# Substitutions in a minibinder against an archaeal MobB domain

The target is a molybdopterin-guanine dinucleotide biosynthesis protein B (MobB) domain-containing protein from unclassified Theionarchaea, possibly a single domain of it. Its site consists of β-strands, which offer backbone hydrogen bonds and hydrophobic side chains, together with neighbouring loops and helices.

Target sequence: MTRIFSVVGKSKRGKTTLLTQLIRLLKQKGYTVCVIKHSDQLLTFRDFDHKGKDTFTFSEAGADEVWLTAPSVTYHLHSEETALHKILETLKTDFIFTEGFKQADTQKIVLRKPGEDITVKGDVLVTIEGEYDPEEILELLIHS

Starting binder, 89 residues: SNSDRIKLYLDLDEENKILYVYLEVNGVEGLVMIVDATGGRGEQSNLVILPSGRAVYLKVEWEYDEKADHWTISITMKRAKESVAEFLQ

Predicted complex (target, then binder):
């Protein structure tokens, strides 16, 4: 059965670093892992310069396939709209982590500074306020 | 709905062997993947939940051919028809 955990905390509390560490350790033990990020964690640059970047535009409905070939790189892109359950079938990994989503009814890994209050829904597996050993966090996840 | 407004921007830093993947949906854009492609070949995937609640799954597969000095980069994008709100409640 897939085990799901939400890694939560304010900006710059080390969520991505912890996730990277846990993913590496879980993969070393032969587990499959998927990460779900909320879009409000995307970098938004209204003045972002798209010059020099390869741009691919897709229809929102249906499917698209694009090839682009240049001297040093070939891109092959496939995009399709599909039912949610088919995407969730792709996510039938041993572990799913969400980055954020403090109000989801999931087990939580909370990163905070000492004295911070963070309101979450669901059970808190562990709260991290400073240095931690990723192996110890991993053991909590595996035996939860 | 805006059925025609999904854009993918790709920036391959060949010197450092990093692929940056940006997604723009309905005028909201951001970096969604940083792919460390130093291994010669591999794959990496991510799931992004848009403000609308729709899921976008991205898988990047790469191969660098040293003899030809050429990258092959394949990207699979799957966009959900439905909101994932129930999944994350």

All structures and binding outcomes described here are computed rather than measured. Each design is made from the parent sequence, the best one so far, and substitutions always refer to the binder.

## R79→A and E82→R

In binder strand 6, R79 pairs its backbone with target E80 and T82, hydrogen-bonds to S79 and lies against E60 and E81. Binder E82 contacts target L84. The design underperforms in silico and cannot be placed reliably on the target. Removing an arginine from acidic surroundings may contribute, although the substitutions are not separated.

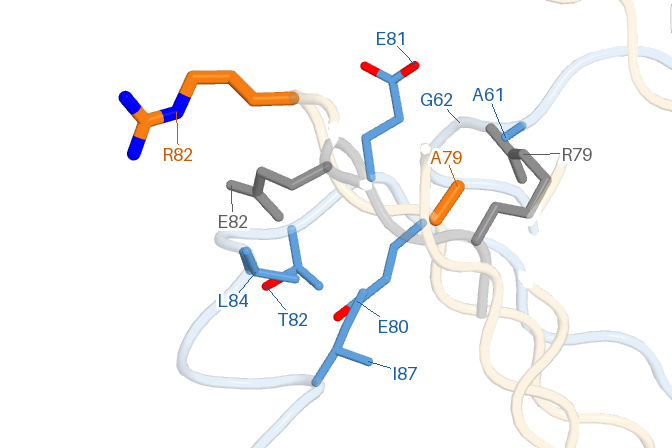
R79→A and E82→R near target E80, E81 and L84, with old side chains gray, new ones orange and target residues blue. Here and below, any dashes link polar atoms that lie close in one sampled model; some don't hold up in repeat predictions, and the text doesn't count them.

## G30→L and S74→L

Binder G30 grazes target L42 and L43, while binder S74 just reaches target H76. The pair is predicted to bind worse. The new L74 rests against target H76 and binder K78 gains a hydrogen bond to target T90, but L30 remains marginal. Binder R54 loses its salt bridge to target E81, which may outweigh the gains.

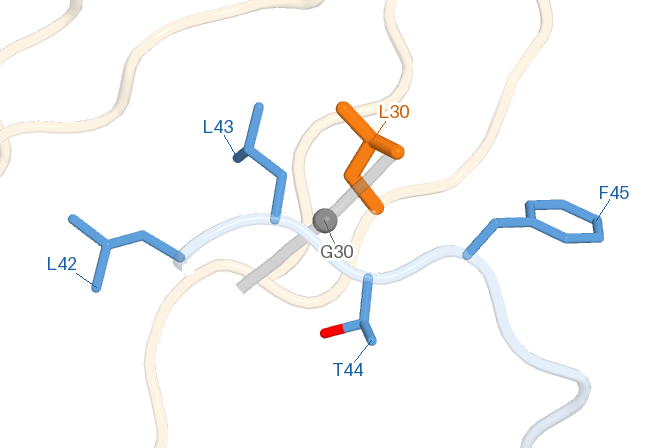
G30→L beside target L42, L43, T44 and F45.

## L50→S and H70→T

Binder L50 lightly contacts target S39. Binder H70 lies against target S72 and V73 and hydrogen-bonds to P71 and T74. The modelled interface deteriorates. Binder S50 stays peripheral, T70 retains only the contact with target S72, and the R54 salt bridge disappears. Threonine is plausibly too short to reproduce the histidine's hydrogen bonds.

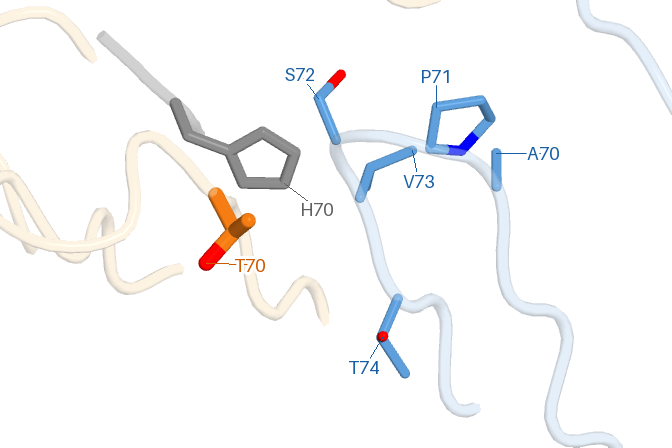
H70→T beside target P71, S72, V73 and T74.

## L8→D and A80→V

L8, in binder strand 1, meets target F58, and A80, in strand 6, meets target L84. This design is far inferior by the score, with no dependable binding geometry. A charge against an aromatic surface is probably costly, though the bulkier valine may share responsibility.

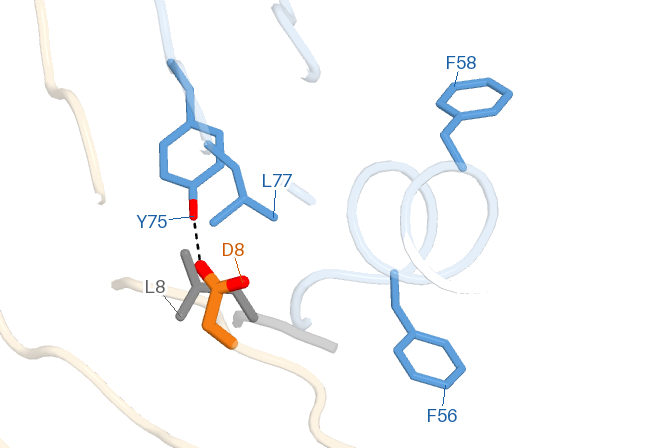
L8→D among target F56, F58, Y75 and L77.

## L8→D and M77→S

The same replacement of L8 accompanies one at binder M77, which pairs its backbone with target H78 and E80 and leans on S79. Predicted binding is much worse, and the binder's position is uncertain. The recurrence implicates the aspartate, although it is not tested alone.

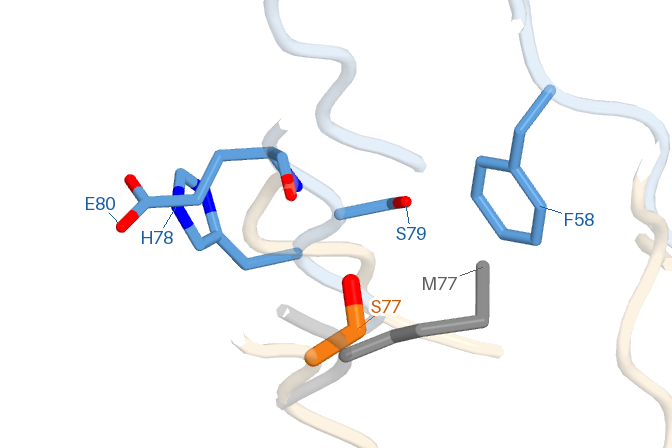
M77→S, overlaid on the parent's pose, near target F58, H78, S79 and E80.

## R79→Y and K81→E

Binder R79 sits among target E60, E80 and E81, and binder K81 contacts target E81, T82 and A83. The result is inferior by the score. The tyrosine keeps only the backbone pairing, the new glutamate touches only target E81, and binder R54 loses its salt bridge. This acidic patch appears to prefer positive partners.

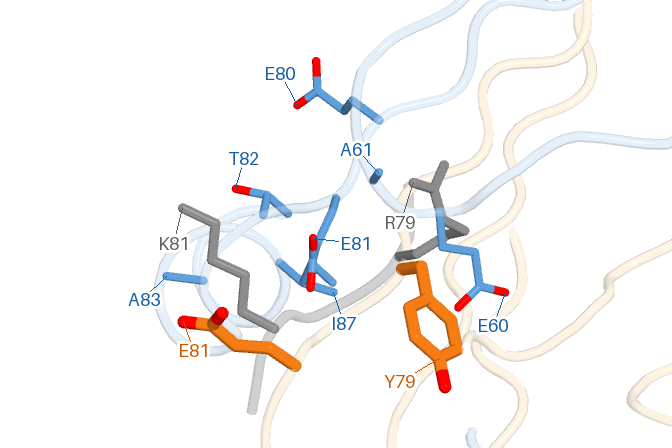
R79→Y and K81→E near target E60, E80, E81 and T82.

## H70→F and E82→A

Binder H70 hydrogen-bonds to target P71 and T74, and binder E82 to the backbone of target L84. The design underperforms in silico. No trustworthy complex emerges, but phenylalanine cannot supply histidine's side-chain hydrogen bonds, which offers one explanation.

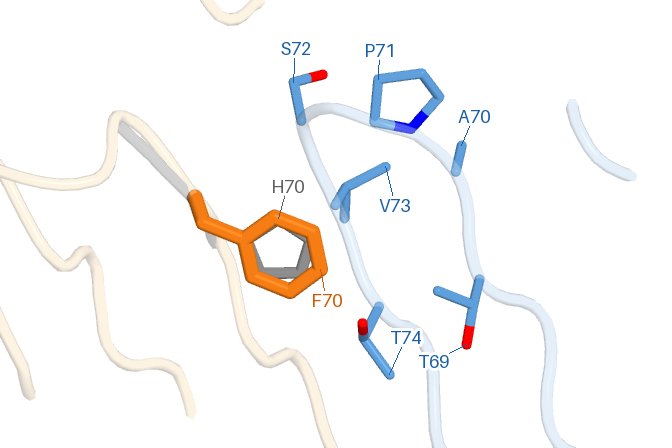
H70→F, overlaid on the parent's pose, near target P71, S72, V73 and T74.

## N2→H and N46→V

Neither N2, in a binder loop, nor N46, in strand 4, contacts the target consistently. The design outperforms the start in silico and becomes the parent sequence. Binder H2 hydrogen-bonds to target E60, and binder V46 settles against target V35. Elsewhere, binder D36 gains a salt bridge to target R24, and binder E43 a backbone hydrogen bond to target K27. Valine favors β-structure and may steady strand 4, although either substitution could carry the gain.

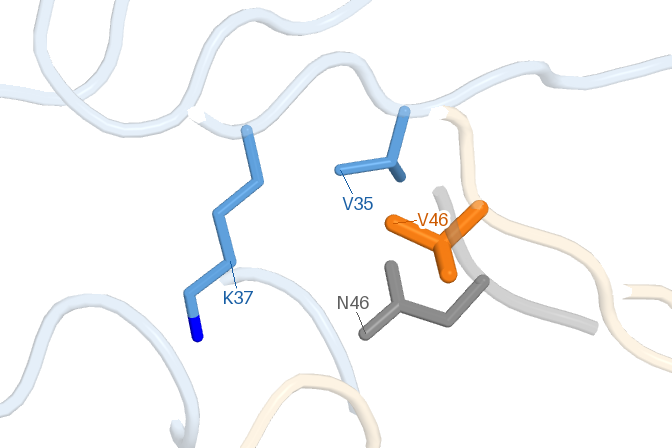
N46→V beside target V35 and K37.

## L10→I and S74→Q

Binder L10 lies against target F56 and Y75, while binder S74 skims target H76. Predicted binding is essentially unchanged, so the parent sequence stays. Isoleucine preserves the leucine's contacts, glutamine hydrogen-bonds to target H76, and binder I75 reaches target F56. The extra contacts bring no evident benefit.

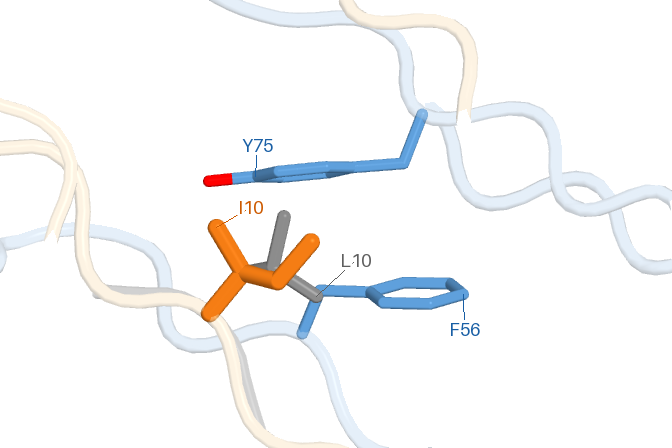
L10→I beside target F56 and Y75.

## S74→K and T76→Y

Binder S74 and T76 make glancing contact with target H76 and H78, respectively. By the score the design is level with the parent sequence, and it is not retained. Binder I75 again reaches target F56, but both new side chains remain loosely engaged, which may explain their tolerance.

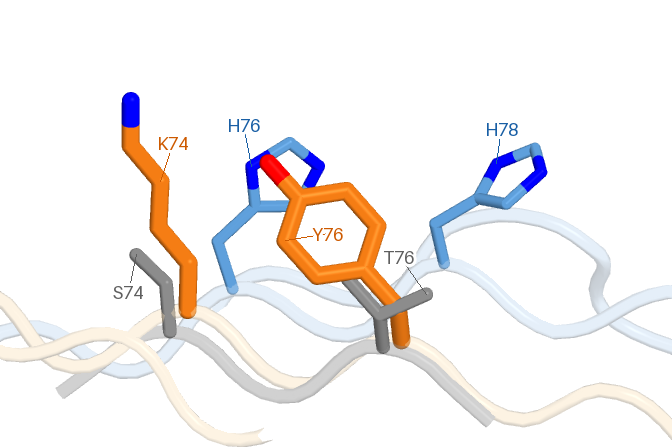
S74→K and T76→Y beside target H76 and H78.

## E24→F and I73→N

E24, in binder strand 2, has no persistent target partner. Binder I73 rests on target V73 and Y75 while its backbone pairs with T74 and H76. The design underperforms severely in silico and has no reliable placement. A polar amide probably suits this hydrophobic spot poorly, though F24 could also disturb the binder's fold.

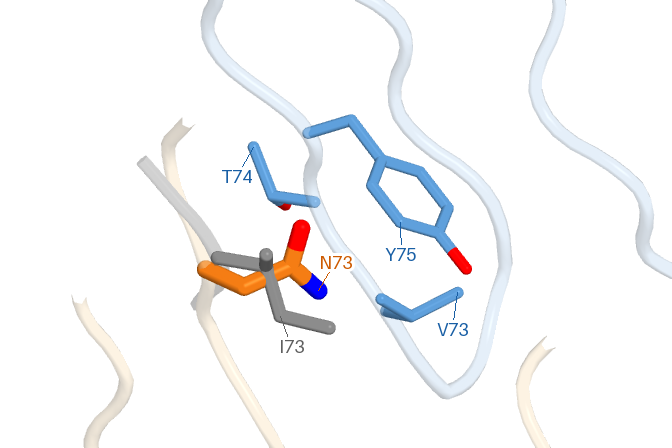
I73→N, overlaid on the parent's pose, near target V73, T74 and Y75.

## V48→A and I73→Q

Binder V48 brushes target K37 and S39, and binder I73 covers target V73 and Y75. This pair is predicted to bind far worse, again without a well-defined complex. Large losses with two different amides, in different pairings, suggest that position 73 needs a hydrophobic side chain.

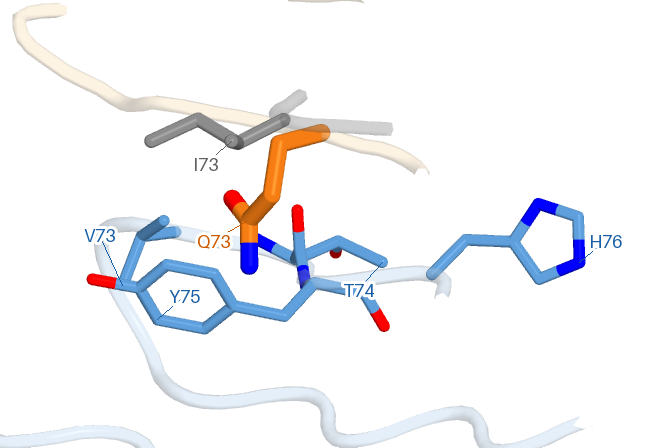
I73→Q, overlaid on the parent's pose, near target V73, T74, Y75 and H76.

## D36→K and A80→M

D36, in binder strand 3, forms a salt bridge with target R24, and binder A80 touches target L84. The modelled interface deteriorates. Methionine extends to target I87 and binder E29 gains a salt bridge to target R46, but the lysine hardly engages target R24. Replacing an attractive charge pair with a repulsive one is a likely cost, and crowding at position 80 is also possible.

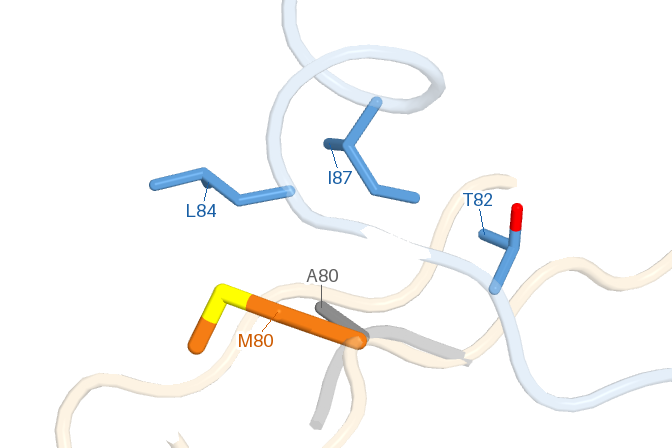
A80→M near target T82, L84 and I87.

## E29→R and I49→L

Binder E29 lies loosely along target L42 to F45 and H50. Binder I49 contacts target I36 and H38 and pairs its backbone with K37 and S39. The design performs comparably in silico and is not carried forward. Leucine keeps these interactions and adds target F101, while arginine stays marginal. The added contact yields no net advantage here.

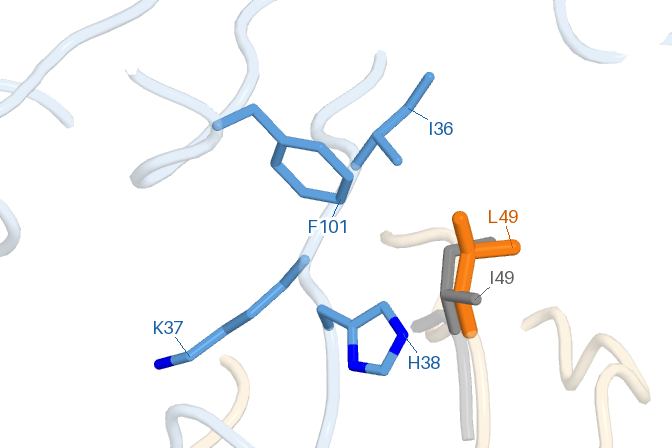
I49→L among target I36, K37, H38 and F101.

## L12→F and E29→R

L12, in binder strand 1, meets target V73, and binder E29 skirts the target loop around L43. Predicted binding hardly changes, leaving the parent sequence in place. Phenylalanine maintains the V73 contact, arginine has no lasting partner, and binder Y57 gains contact with target I87. Position 12 seems to accept either hydrophobic side chain.

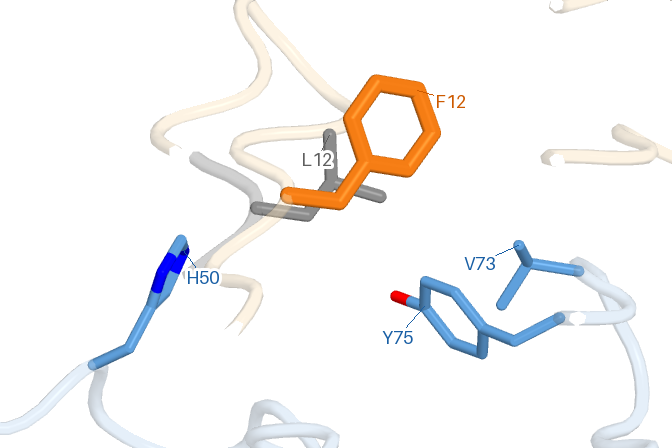
L12→F near target H50, V73 and Y75.

## L50→F and E82→V

Binder L50 grazes target H38 and S39, while binder E82 touches target L84 and hydrogen-bonds to its backbone. The modelled interface improves, and both substitutions enter the parent sequence. Phenylalanine sits more firmly on target S39, and valine contacts target L84 without the hydrogen bond.

Binder strand 1 also shifts register: I6 now pairs with target F58 instead of E60, and L8 with target F56 instead of F58. Closer packing may explain the gain, but the substitutions and the shift cannot be disentangled.

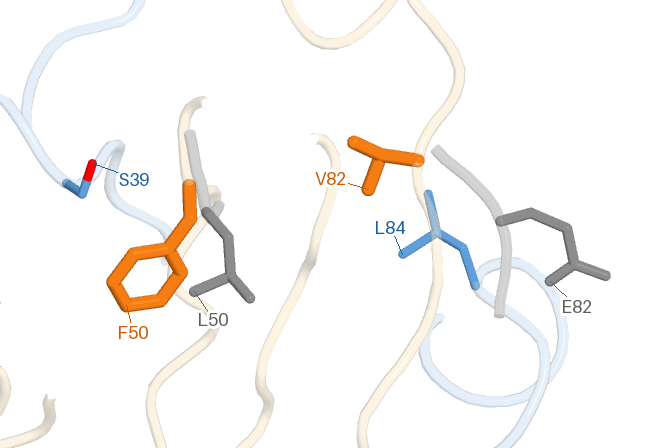
L50→F and E82→V near target S39 and L84, with the previous binder overlaid on the new pose.

## E14→H and I49→L

E14, in a binder loop, hydrogen-bonds to target S72. Binder I49 contacts target H38 and pairs with K37 and S39. The design is superior by the score and is retained. Leucine again adds target F101, histidine only brushes target S72, and binder D36 loses its salt bridge to target R24. The F101 contact may help, but it brings no gain alongside E29→R, so the contacts do not fully explain this result.

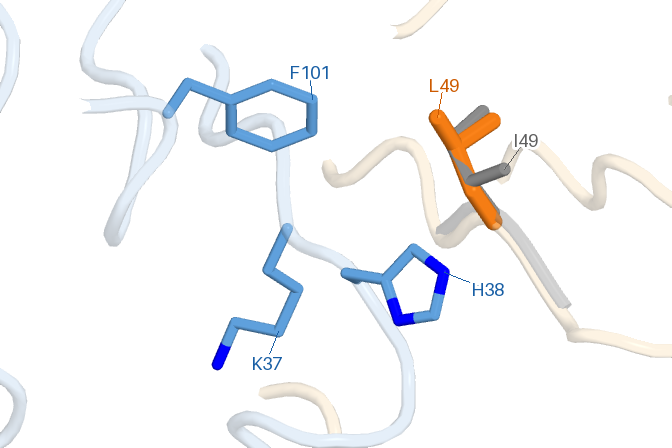
I49→L beside target K37, H38 and F101.

## The resulting design and the target's preferences

The best design carries N2→H, E14→H, N46→V, I49→L, L50→F and E82→V. It is predicted to bind far better than the start, and its interface is modelled with confidence.

Final sequence: SHSDRIKLYLDLDHENKILYVYLEVNGVEGLVMIVDATGGRGEQSVLVLFPSGRAVYLKVEWEYDEKADHWTISITMKRAKVSVAEFLQ

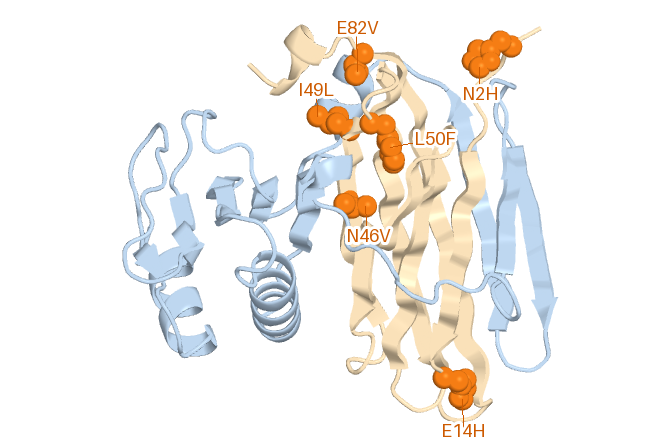
The final complex, with the target pale blue, the binder pale orange and side chains that differ from the start as orange spheres.

The predictions favor a binder that pairs its backbone along two stretches of the target: strand 4 with V33 to S39, and strand 6 with S72 to T82. Because substitutions come in pairs, individual side-chain preferences remain inferences. Hydrophobic residues appear most important at binder position 8, against target F58, and position 73, against target V73 and Y75. The predictions also favor binder V46, L49, F50 and V82, and tolerate the hydrophobic exchanges at positions 10 and 12.

Among polar features, the predictions favor histidine at binder position 70 and positive residues at 54, 79 and possibly 81, facing the acidic patch around target E81. Binder positions 29, 74 and 76 seem comparatively permissive. The changes to avoid, by these predictions, are charged or polar side chains at binder positions 8 and 73 and, less certainly, lysine at 36, added bulk at 80 and loss of positive charge near the acidic patch.